Client: The target is the DUF5348 domain-containing protein from Bacillota: MKMEIVHEQLKRWGELVIRTEGGQTFELHLGDTTFDYEKRVFSFRASGAEFVIDGDCVESIEMHFSGVED

The starting antibody Fv is: VH: EVQLQQSGPVLVKPGASVKISCKASGYTISYNTIHWVRQSNGKSLEWIGRIIPSSDSTSYKHNFKDKASLTVDKSSSTAYMELHSLTSEDSAVYYCARGPLDYWGQGTTLTVSS VL: QAVVTQESALTTSPGETVTLTCRSSTGALTTANDVNWVQEKPDHLFTGLIAGTDFRFPGVPARFSGSLIGDKAALTITGAQTEDEAIYFCALLQNGSIVFGGGTKLTVL

Modelled complex:
Amino acid sequence: MKMEIVHEQLKRWGELVIRTEGGQTFELHLGDTTFDYEKRVFSFRASGAEFVIDGDCVESIEMHFSGVED
Amino acid sequence: EVQLQQSGPVLVKPGASVKISCKASGYTISYNTIHWVRQSNGKSLEWIGRIIPSSDSTSYKHNFKDKASLTVDKSSSTAYMELHSLTSEDSAVYYCARGPLDYWGQGTTLTVSS
Amino acid sequence: QAVVTQESALTTSPGETVTLTCRSSTGALTTANDVNWVQEKPDHLFTGLIAGTDFRFPGVPARFSGSLIGDKAALTITGAQTEDEAIYFCALLQNGSIVFGGGTKLTVL
Repeated sequence: MKMEIVHEQLKRWGELVIRTEGGQTFELHLGDTTFDYEKRVFSFRASGAEFVIDGDCVESIEMHFSGVED
Repeated sequence: EVQLQQSGPVLVKPGASVKISCKASGYTISYNTIHWVRQSNGKSLEWIGRIIPSSDSTSYKHNFKDKASLTVDKSSSTAYMELHSLTSEDSAVYYCARGPLDYWGQGTTLTVSS
Repeated sequence: QAVVTQESALTTSPGETVTLTCRSSTGALTTANDVNWVQEKPDHLFTGLIAGTDFRFPGVPARFSGSLIGDKAALTITGAQTEDEAIYFCALLQNGSIVFGGGTKLTVL
């Protein structure tokens, strides 16, 4: 999916779980994720490393509803 | 309805530590970042830090790195901020807010009397 | 470190369009930046309006919109109402941190 869709959903929900076409899963947080529209990448820090991800390689996103707790 | 309910006002002496709570309801606390912010002298907001409850990952503004400690108890749906070595300059209203800054707690007034 | 600057006060009238701005000391704000807007009403009542520069939260009145204007982020109120009298903060979200502007006191007369 296009990087703009990923960014728009991150703005709305504050957090996403993404799956890349390569099968990797990442948790993104608004303000912790940097989008570069010229290079078509996004980046974030996790586990003492910085990840740079192909911005158009996201296959799916998971968003968690705000609602009544279980 | 999403709600963040904070603990009540606190009056302490310089040098003390305090722990402020922020109980989340209406959503699962692990689904969003919790930010902590203070408001001094009636207007200015200062970001203190944030915690990602799913991983307990924390990030702090540099000047709060040794002042604040953020934790979350997922079983009680409650975030905590502990403030250490308090001075009168730490007197402010302290807020929790969830990740996109859409919902905020009601604030906790901290008074550090000299 | 970035300093985020807002107008300290603005006055408008009911039905008028007013625009609040938010500027970063480190450079132009672009589509790669995330600027949130937050409203403070009396008794410390904080409510989010806008995330990521232009996304209006559900339940926020349609008269509120966020955008980029030149090198600044902007909050526009199209047809201001008396209940919009409040303090408005912008927040620049980056690298896991937040820098708040000084806040704009909006008076609606």

Consultant: All structures and outcomes here are computed predictions, untested by experiment.

Client: Numbering each chain sequentially, how would light-chain p.Ala32Asp with p.Leu93Lys fare against the starting design, our first reference?

Consultant: Likely far worse. Light-chain Leu93 rests against target Leu30 and Gly31, while Ala32 grazes target Phe35 and Tyr37. The variant has no reliable pose. Charges may suit these largely nonpolar spots poorly, but neither mutation can be singled out.

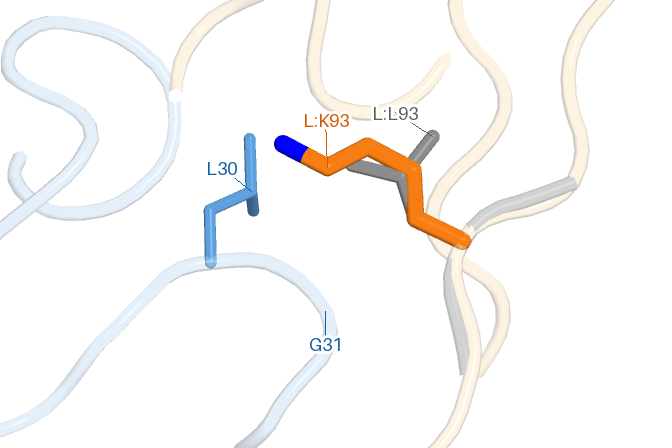
Light-chain p.Leu93Lys overlaid on the reference pose, with the old side chain gray, the new one orange, and target Leu30 and Gly31 blue. Only one of the repeated predictions is pictured each time, with dashes for its possible hydrogen bonds; some don't hold up in repeat predictions, and the text doesn't count them.

Client: Might light-chain p.Gly52Ala with p.Gly96Phe be expected to bind more poorly?

Consultant: Yes, poorer binding is expected. Both glycines make backbone hydrogen bonds, Gly52 to target Lys11 and Gly96 to target Gly31. Added side chains may crowd these close approaches, though no dependable pose emerges to show it.

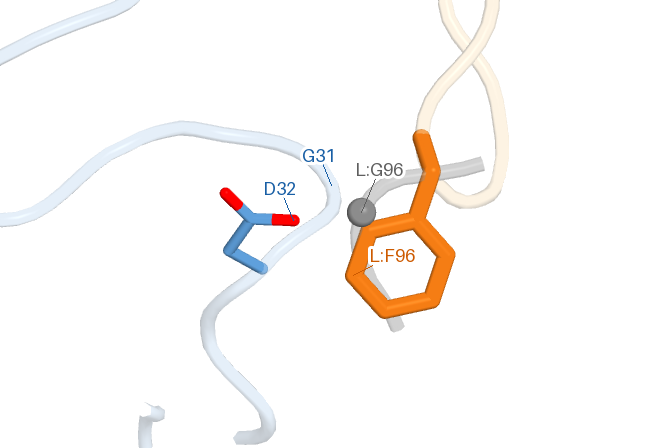
Light-chain p.Gly96Phe beside target Gly31 and Asp32.

Client: Would light-chain p.Gly96Ala alone be predicted to bind less well than the reference?

Consultant: No, about as well in the model. Alanine keeps the backbone hydrogen bond with target Gly31, so a methyl group seems to fit. The reference stays unchanged.

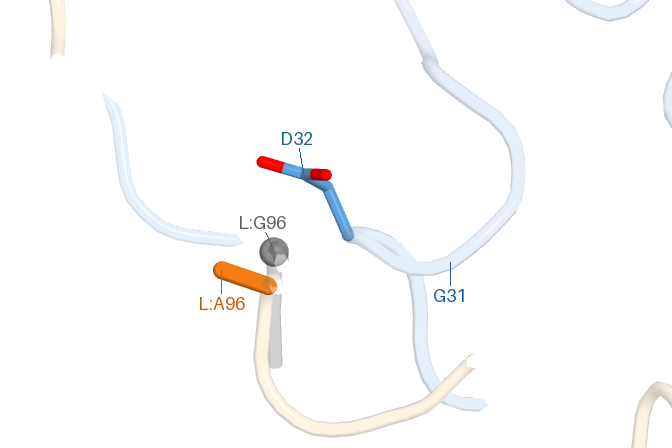
Light-chain p.Gly96Ala beside target Gly31 and Asp32.

Client: With heavy-chain p.Tyr31Arg and p.Pro100Gln, would the modelled binder lose grip?

Consultant: No, its predicted grip tightens, and this becomes the reference. Arg31 keeps tyrosine's packing against target His64, adds a hydrogen bond to it, and reaches target Glu15. Gln100 lies against target Gly14 as proline does, but also hydrogen-bonds to the backbone of target Trp13. Proline has no hydrogen-bond donor, and arginine may suit the acidic neighbourhood, so either mutation could contribute.

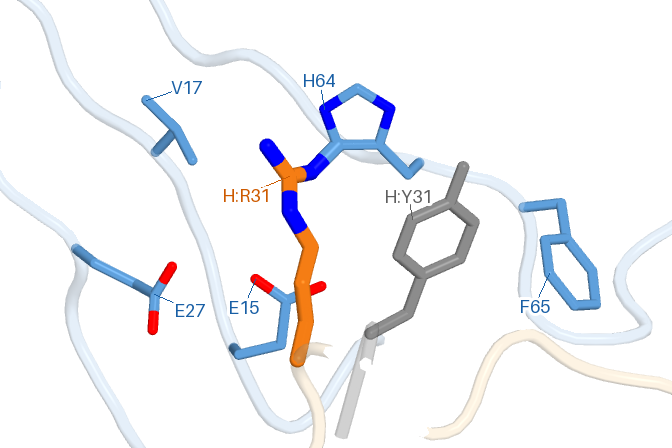
Heavy-chain p.Tyr31Arg among target Glu15, Glu27 and His64.

Client: Is predicted binding enhanced by heavy-chain p.Gln100Pro with light-chain p.Phe55Tyr?

Consultant: No, it is predicted to be greatly diminished. Proline gives up the bond to target Trp13, while tyrosine keeps phenylalanine's contacts with target Lys11 and Arg12. Target Glu15 gains hydrogen bonds to heavy-chain Thr33 but loses contact with heavy-chain Arg31. Losing glutamine is a plausible cause, though it is not isolated.

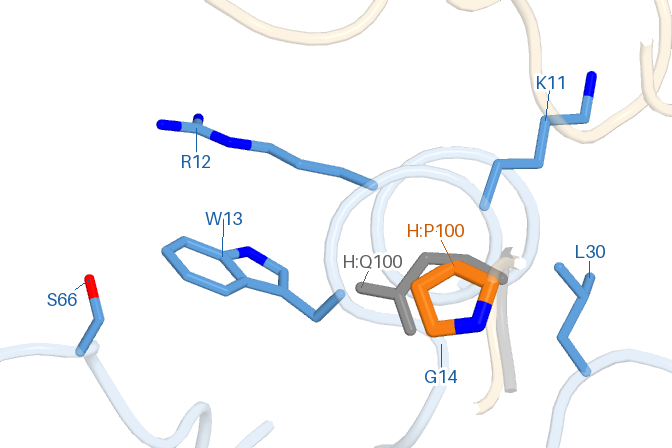
Heavy-chain p.Gln100Pro near target Lys11, Trp13 and Gly14.

Client: Were the current reference to carry light-chain p.Gly96Ala, how would it fare?

Consultant: Likely better, and the mutation is carried forward. The backbone bond to target Gly31 persists. Elsewhere, heavy-chain Gln100 trades its bond to the target's Trp13 backbone for one to the Lys11 backbone, and settles against Trp13. Alanine may steady its loop, but its earlier neutral result suggests the benefit depends on the heavy-chain mutations.

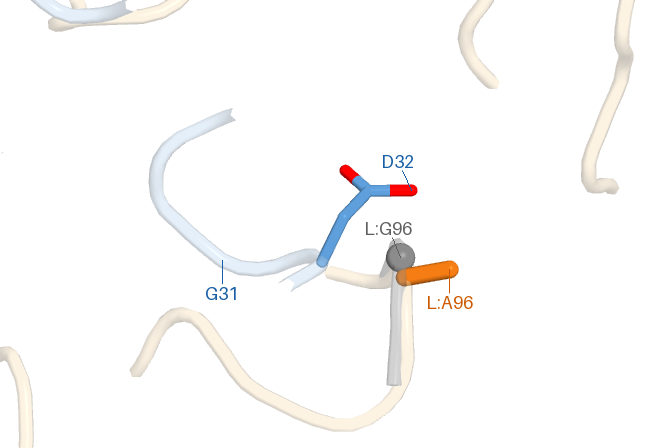
Light-chain p.Gly96Ala with target Gly31 and Asp32.

Client: Might light-chain p.Ala51Arg be expected to weaken binding?

Consultant: Yes, much poorer binding is expected. This framework alanine only brushes target Lys11 and Leu30, and the arginine variant cannot be placed with confidence. A long, positive side chain may lack room there or be repelled by the lysine.

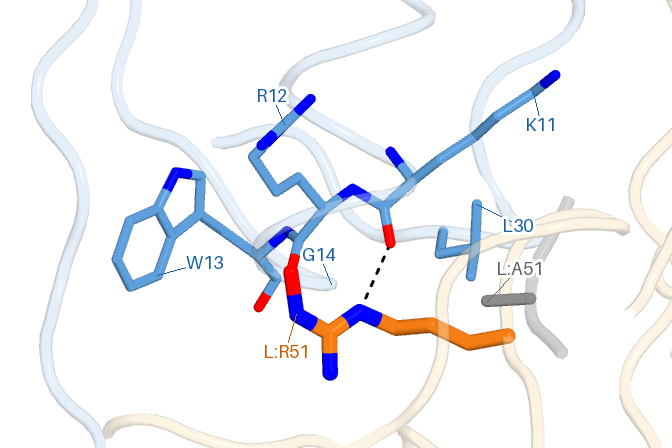
Light-chain p.Ala51Arg near target Lys11, Arg12 and Leu30.

Client: Would heavy-chain p.Asn32Gln with light-chain p.Gln94Thr bind less well in the model?

Consultant: Yes, it is predicted to bind less well. Heavy-chain Asn32 skims target Trp13 and Glu15, and the longer glutamine gains a hydrogen bond to the Trp13 backbone. Light-chain position 94 hardly meets target Gly31 either way. These contacts do not explain the decline.

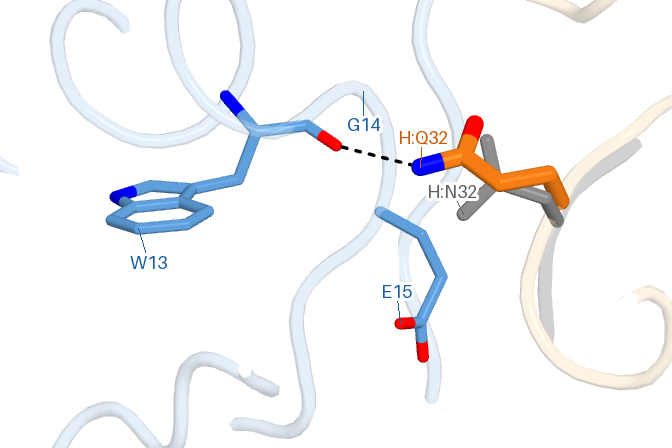
Heavy-chain p.Asn32Gln beside target Trp13, Gly14 and Glu15.

Client: If light-chain p.Gly52Gln and p.Leu93Ile were made, would the predicted grip loosen?

Consultant: Yes, the modelled grip loosens greatly. In the reference, Gly52 bonds to target Lys11 and Leu93 covers target Leu30 and Gly31; the variant yields no trustworthy pose. Added bulk at 52 or isoleucine's earlier branching at 93 could be responsible.

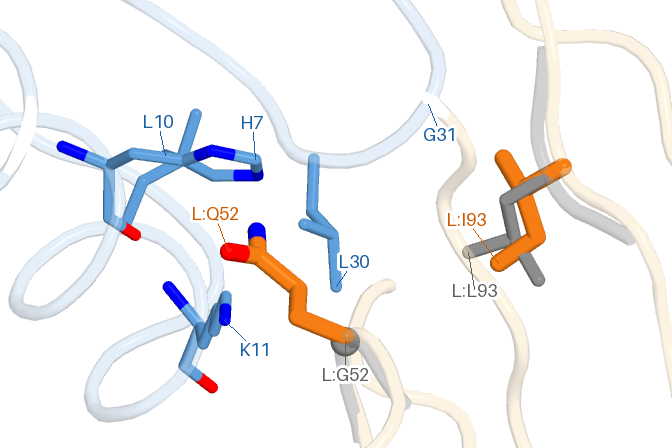
Light-chain p.Gly52Gln and p.Leu93Ile overlaid on the reference pose, near target Lys11, Leu30 and Gly31.

Client: Is computed binding enhanced by heavy-chain p.Arg50Asn with light-chain p.Asn95Gln?

Consultant: No, computed binding falls sharply. Heavy-chain Arg50 forms a salt bridge with target Asp32, whereas the shorter, neutral asparagine finds no lasting contact. Light-chain Gln95 retains the backbone bond with target Gly31. The lost charge pair is the likelier cause, although other contacts shift too.

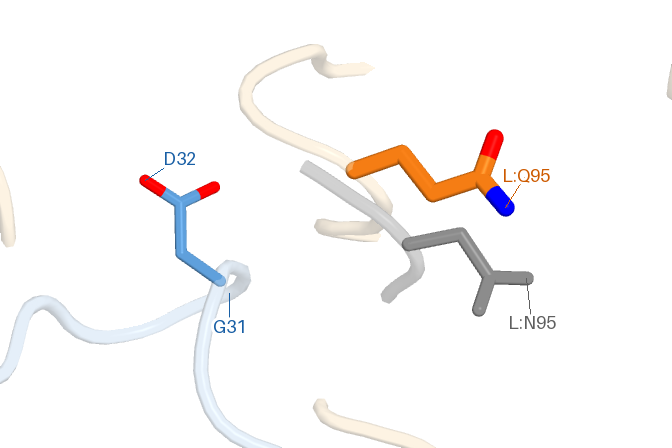
Light-chain p.Asn95Gln beside target Gly31 and Asp32.

Client: How would heavy-chain p.Gln100Pro with light-chain p.Phe55Tyr fare now that the reference includes light-chain Ala96?

Consultant: Likely far worse again. Proline keeps contact with target Gly14 but loses glutamine's bonds to the target's Lys11 and Arg12 backbone and its packing against Trp13. Tyrosine holds target Arg12 but no longer Lys11. New heavy-chain contacts with target Glu15 apparently cannot compensate.

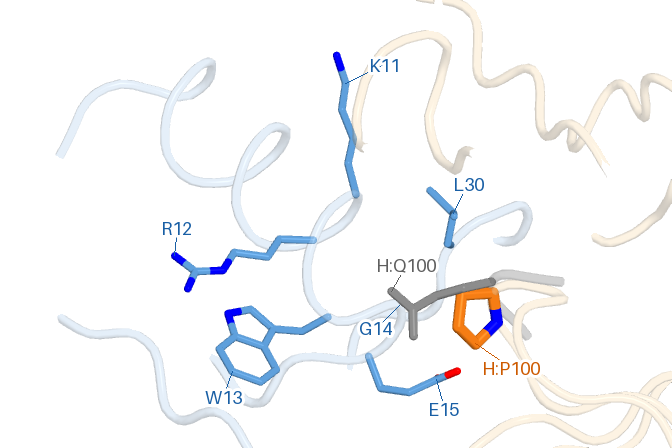
Heavy-chain p.Gln100Pro near target Lys11, Arg12, Trp13 and Gly14.

Client: Might light-chain p.Gly52Leu be expected to bind more poorly?

Consultant: Yes, far poorer binding is expected. The reference's backbone bond to target Lys11 gives way to an uncertain pose. This trial isolates position 52 and agrees with the alanine and glutamine variants, suggesting the site needs glycine's small size or backbone freedom.

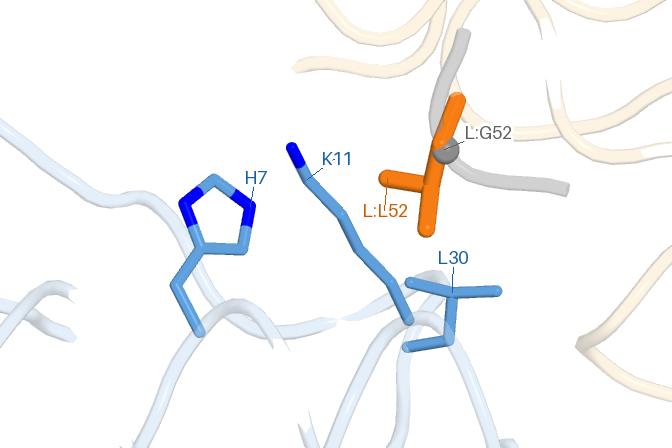
Light-chain p.Gly52Leu near target His7, Lys11 and Leu30.

Client: Would light-chain p.Phe55Leu be predicted to bind less well?

Consultant: No, it should bind about as well, and the reference stands. Leucine lies against target Lys11 and Arg12 just as phenylalanine does, so an aromatic ring seems unnecessary. Elsewhere, heavy-chain Arg31 gains contacts while heavy-chain Thr33 and Gln100 lose hydrogen bonds, changes that may balance.

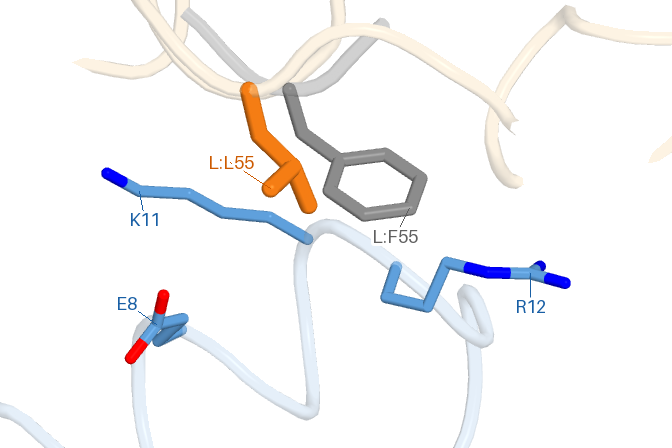
Light-chain p.Phe55Leu beside target Glu8, Lys11 and Arg12.

Client: With heavy-chain p.Gln100Thr and light-chain p.Phe55Met, would the modelled binder lose grip?

Consultant: Yes, its predicted grip loosens. Threonine only grazes the target, probably being too short for glutamine's bonds to the backbone of target Lys11 and Arg12. Methionine keeps contact with target Arg12 but loses Lys11, so both mutations may cost something.

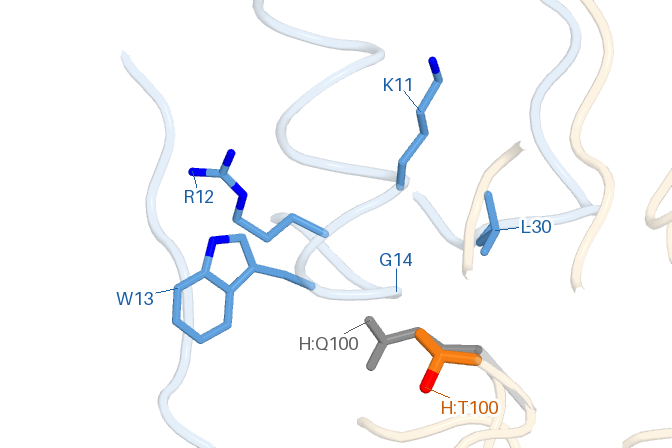
Heavy-chain p.Gln100Thr near target Lys11, Arg12, Trp13 and Gly14.

Client: Is predicted binding enhanced by heavy-chain p.Tyr27Phe with light-chain p.Leu93Val?

Consultant: No, a large drop is predicted. Phenylalanine meets target Ser66, where the reference's tyrosine has no stable contact. Valine, however, scarcely reaches target Leu30 and Gly31, which leucine covers. That shortening may outweigh the gain, though this trial cannot separate the mutations.

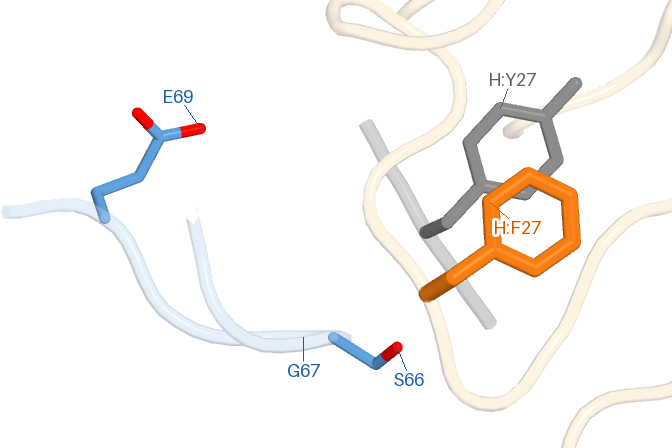
Heavy-chain p.Tyr27Phe beside target Ser66, Gly67 and Glu69.

Client: Were the binder to carry light-chain p.Ala51Trp and p.Asp54Tyr, how would it fare?

Consultant: Likely far worse than the reference. Alanine's light touch on target Lys11 and Leu30 becomes tryptophan packing against target Glu4, His7 and Glu8, in a different pose. Tyrosine loses aspartate's salt bridge to target Lys11. Bulk, lost charge or both may displace the binder.

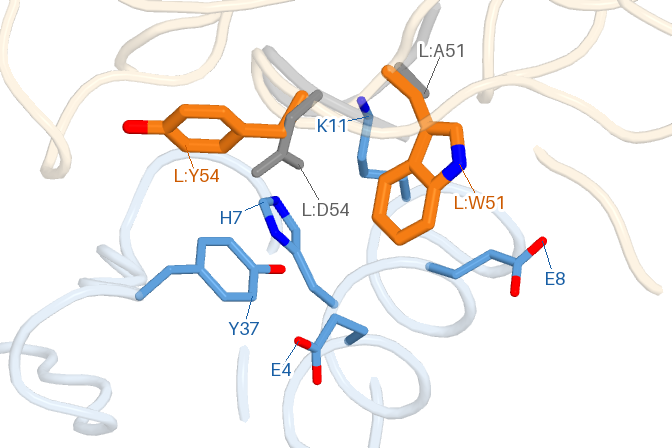
Light-chain p.Ala51Trp and p.Asp54Tyr near target Glu4, His7, Glu8 and Lys11, with the old binder overlaid on the new pose.

Client: Might heavy-chain p.Gly26Asp with light-chain p.Asp54Ile be expected to bind more poorly?

Consultant: Yes, poorer binding is expected. Heavy-chain Gly26 skims target Ser66 and Gly67, whereas aspartate puts a negative charge near target Asp70, probably causing repulsion. Isoleucine also removes the salt bridge to target Lys11. Either could account for the decline.

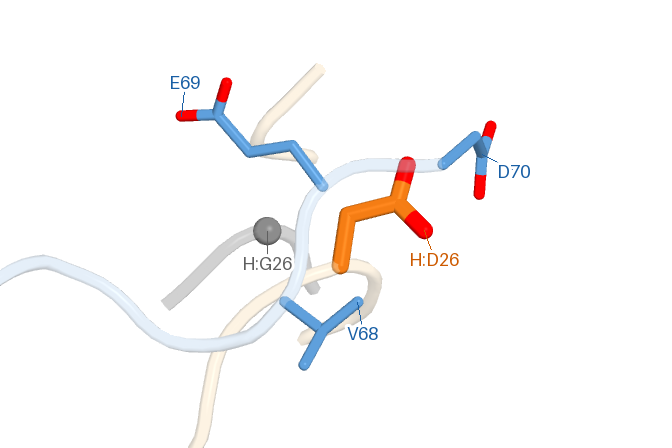
Heavy-chain p.Gly26Asp near target Val68, Glu69 and Asp70.

Client: Would light-chain p.Thr31Arg with p.Ile98Val be predicted to bind less well?

Consultant: No, it is predicted to bind better, and becomes the reference. Thr31 only brushes target His7 and Tyr37; arginine lies against Tyr37 and forms a salt bridge with target Glu4, despite the like charge of target Arg40 nearby. Position 98 makes no stable target contact either way, so arginine is the likelier contributor, though it is not isolated.

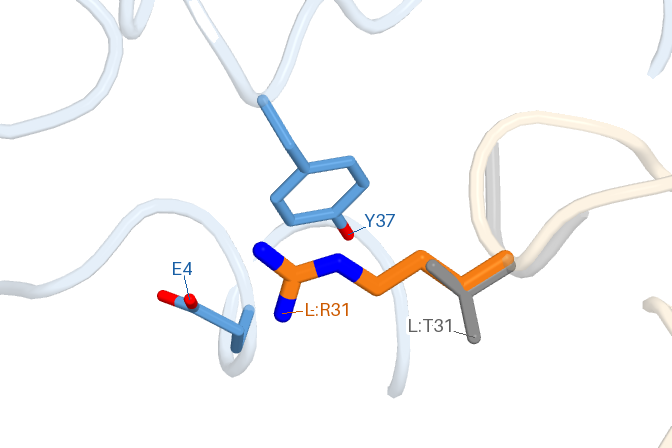
Light-chain p.Thr31Arg beside target Glu4 and Tyr37.

Client: Which design is best overall?

Consultant: The one carrying heavy-chain p.Tyr31Arg and p.Pro100Gln with light-chain p.Thr31Arg, p.Gly96Ala and p.Ile98Val. It is predicted to bind far better than the start, with a confidently modelled interface. Its sequence is: VH: EVQLQQSGPVLVKPGASVKISCKASGYTISRNTIHWVRQSNGKSLEWIGRIIPSSDSTSYKHNFKDKASLTVDKSSSTAYMELHSLTSEDSAVYYCARGQLDYWGQGTTLTVSS VL: QAVVTQESALTTSPGETVTLTCRSSTGALTRANDVNWVQEKPDHLFTGLIAGTDFRFPGVPARFSGSLIGDKAALTITGAQTEDEAIYFCALLQNASVVFGGGTKLTVL

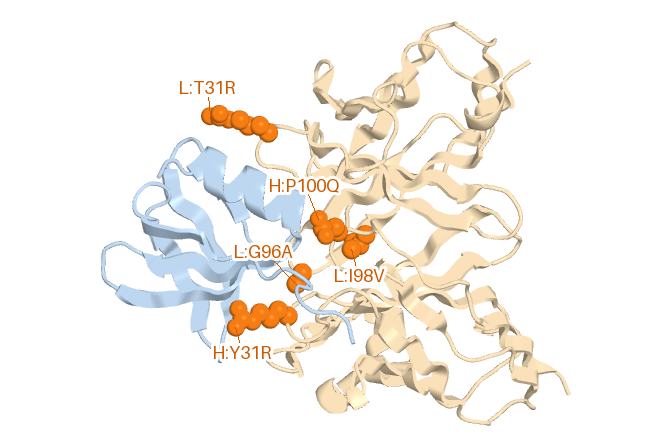
The final complex, with the target pale blue, the binder pale orange, and side chains that differ from the start as orange spheres.

Client: What does this target want from a binder?

Consultant: The predictions favor long polar side chains that reach the target's charges and exposed backbone. On the heavy chain, that means Arg31 at target Glu27 and His64, Arg50 at target Asp32, and Gln100 at the backbone of target Lys11 and Arg12. On the light chain, it means Arg31 at target Glu4 and Asp54 at target Lys11. Much of this evidence comes from paired mutations, so individual credit is uncertain.

They also favor a close light-chain fit: small Ala51 and Gly52 near target Lys11, Leu93 against target Leu30, and backbone bonds from positions 95 and 96 to target Gly31. Alanine at 96 helps once the heavy-chain mutations are present, and position 55 accepts phenylalanine or leucine.

They argue against bulk at light-chain 51 or 52, replacing light-chain Leu93, proline or threonine at heavy-chain 100, removing the salt bridges, and placing an acid near target Asp70.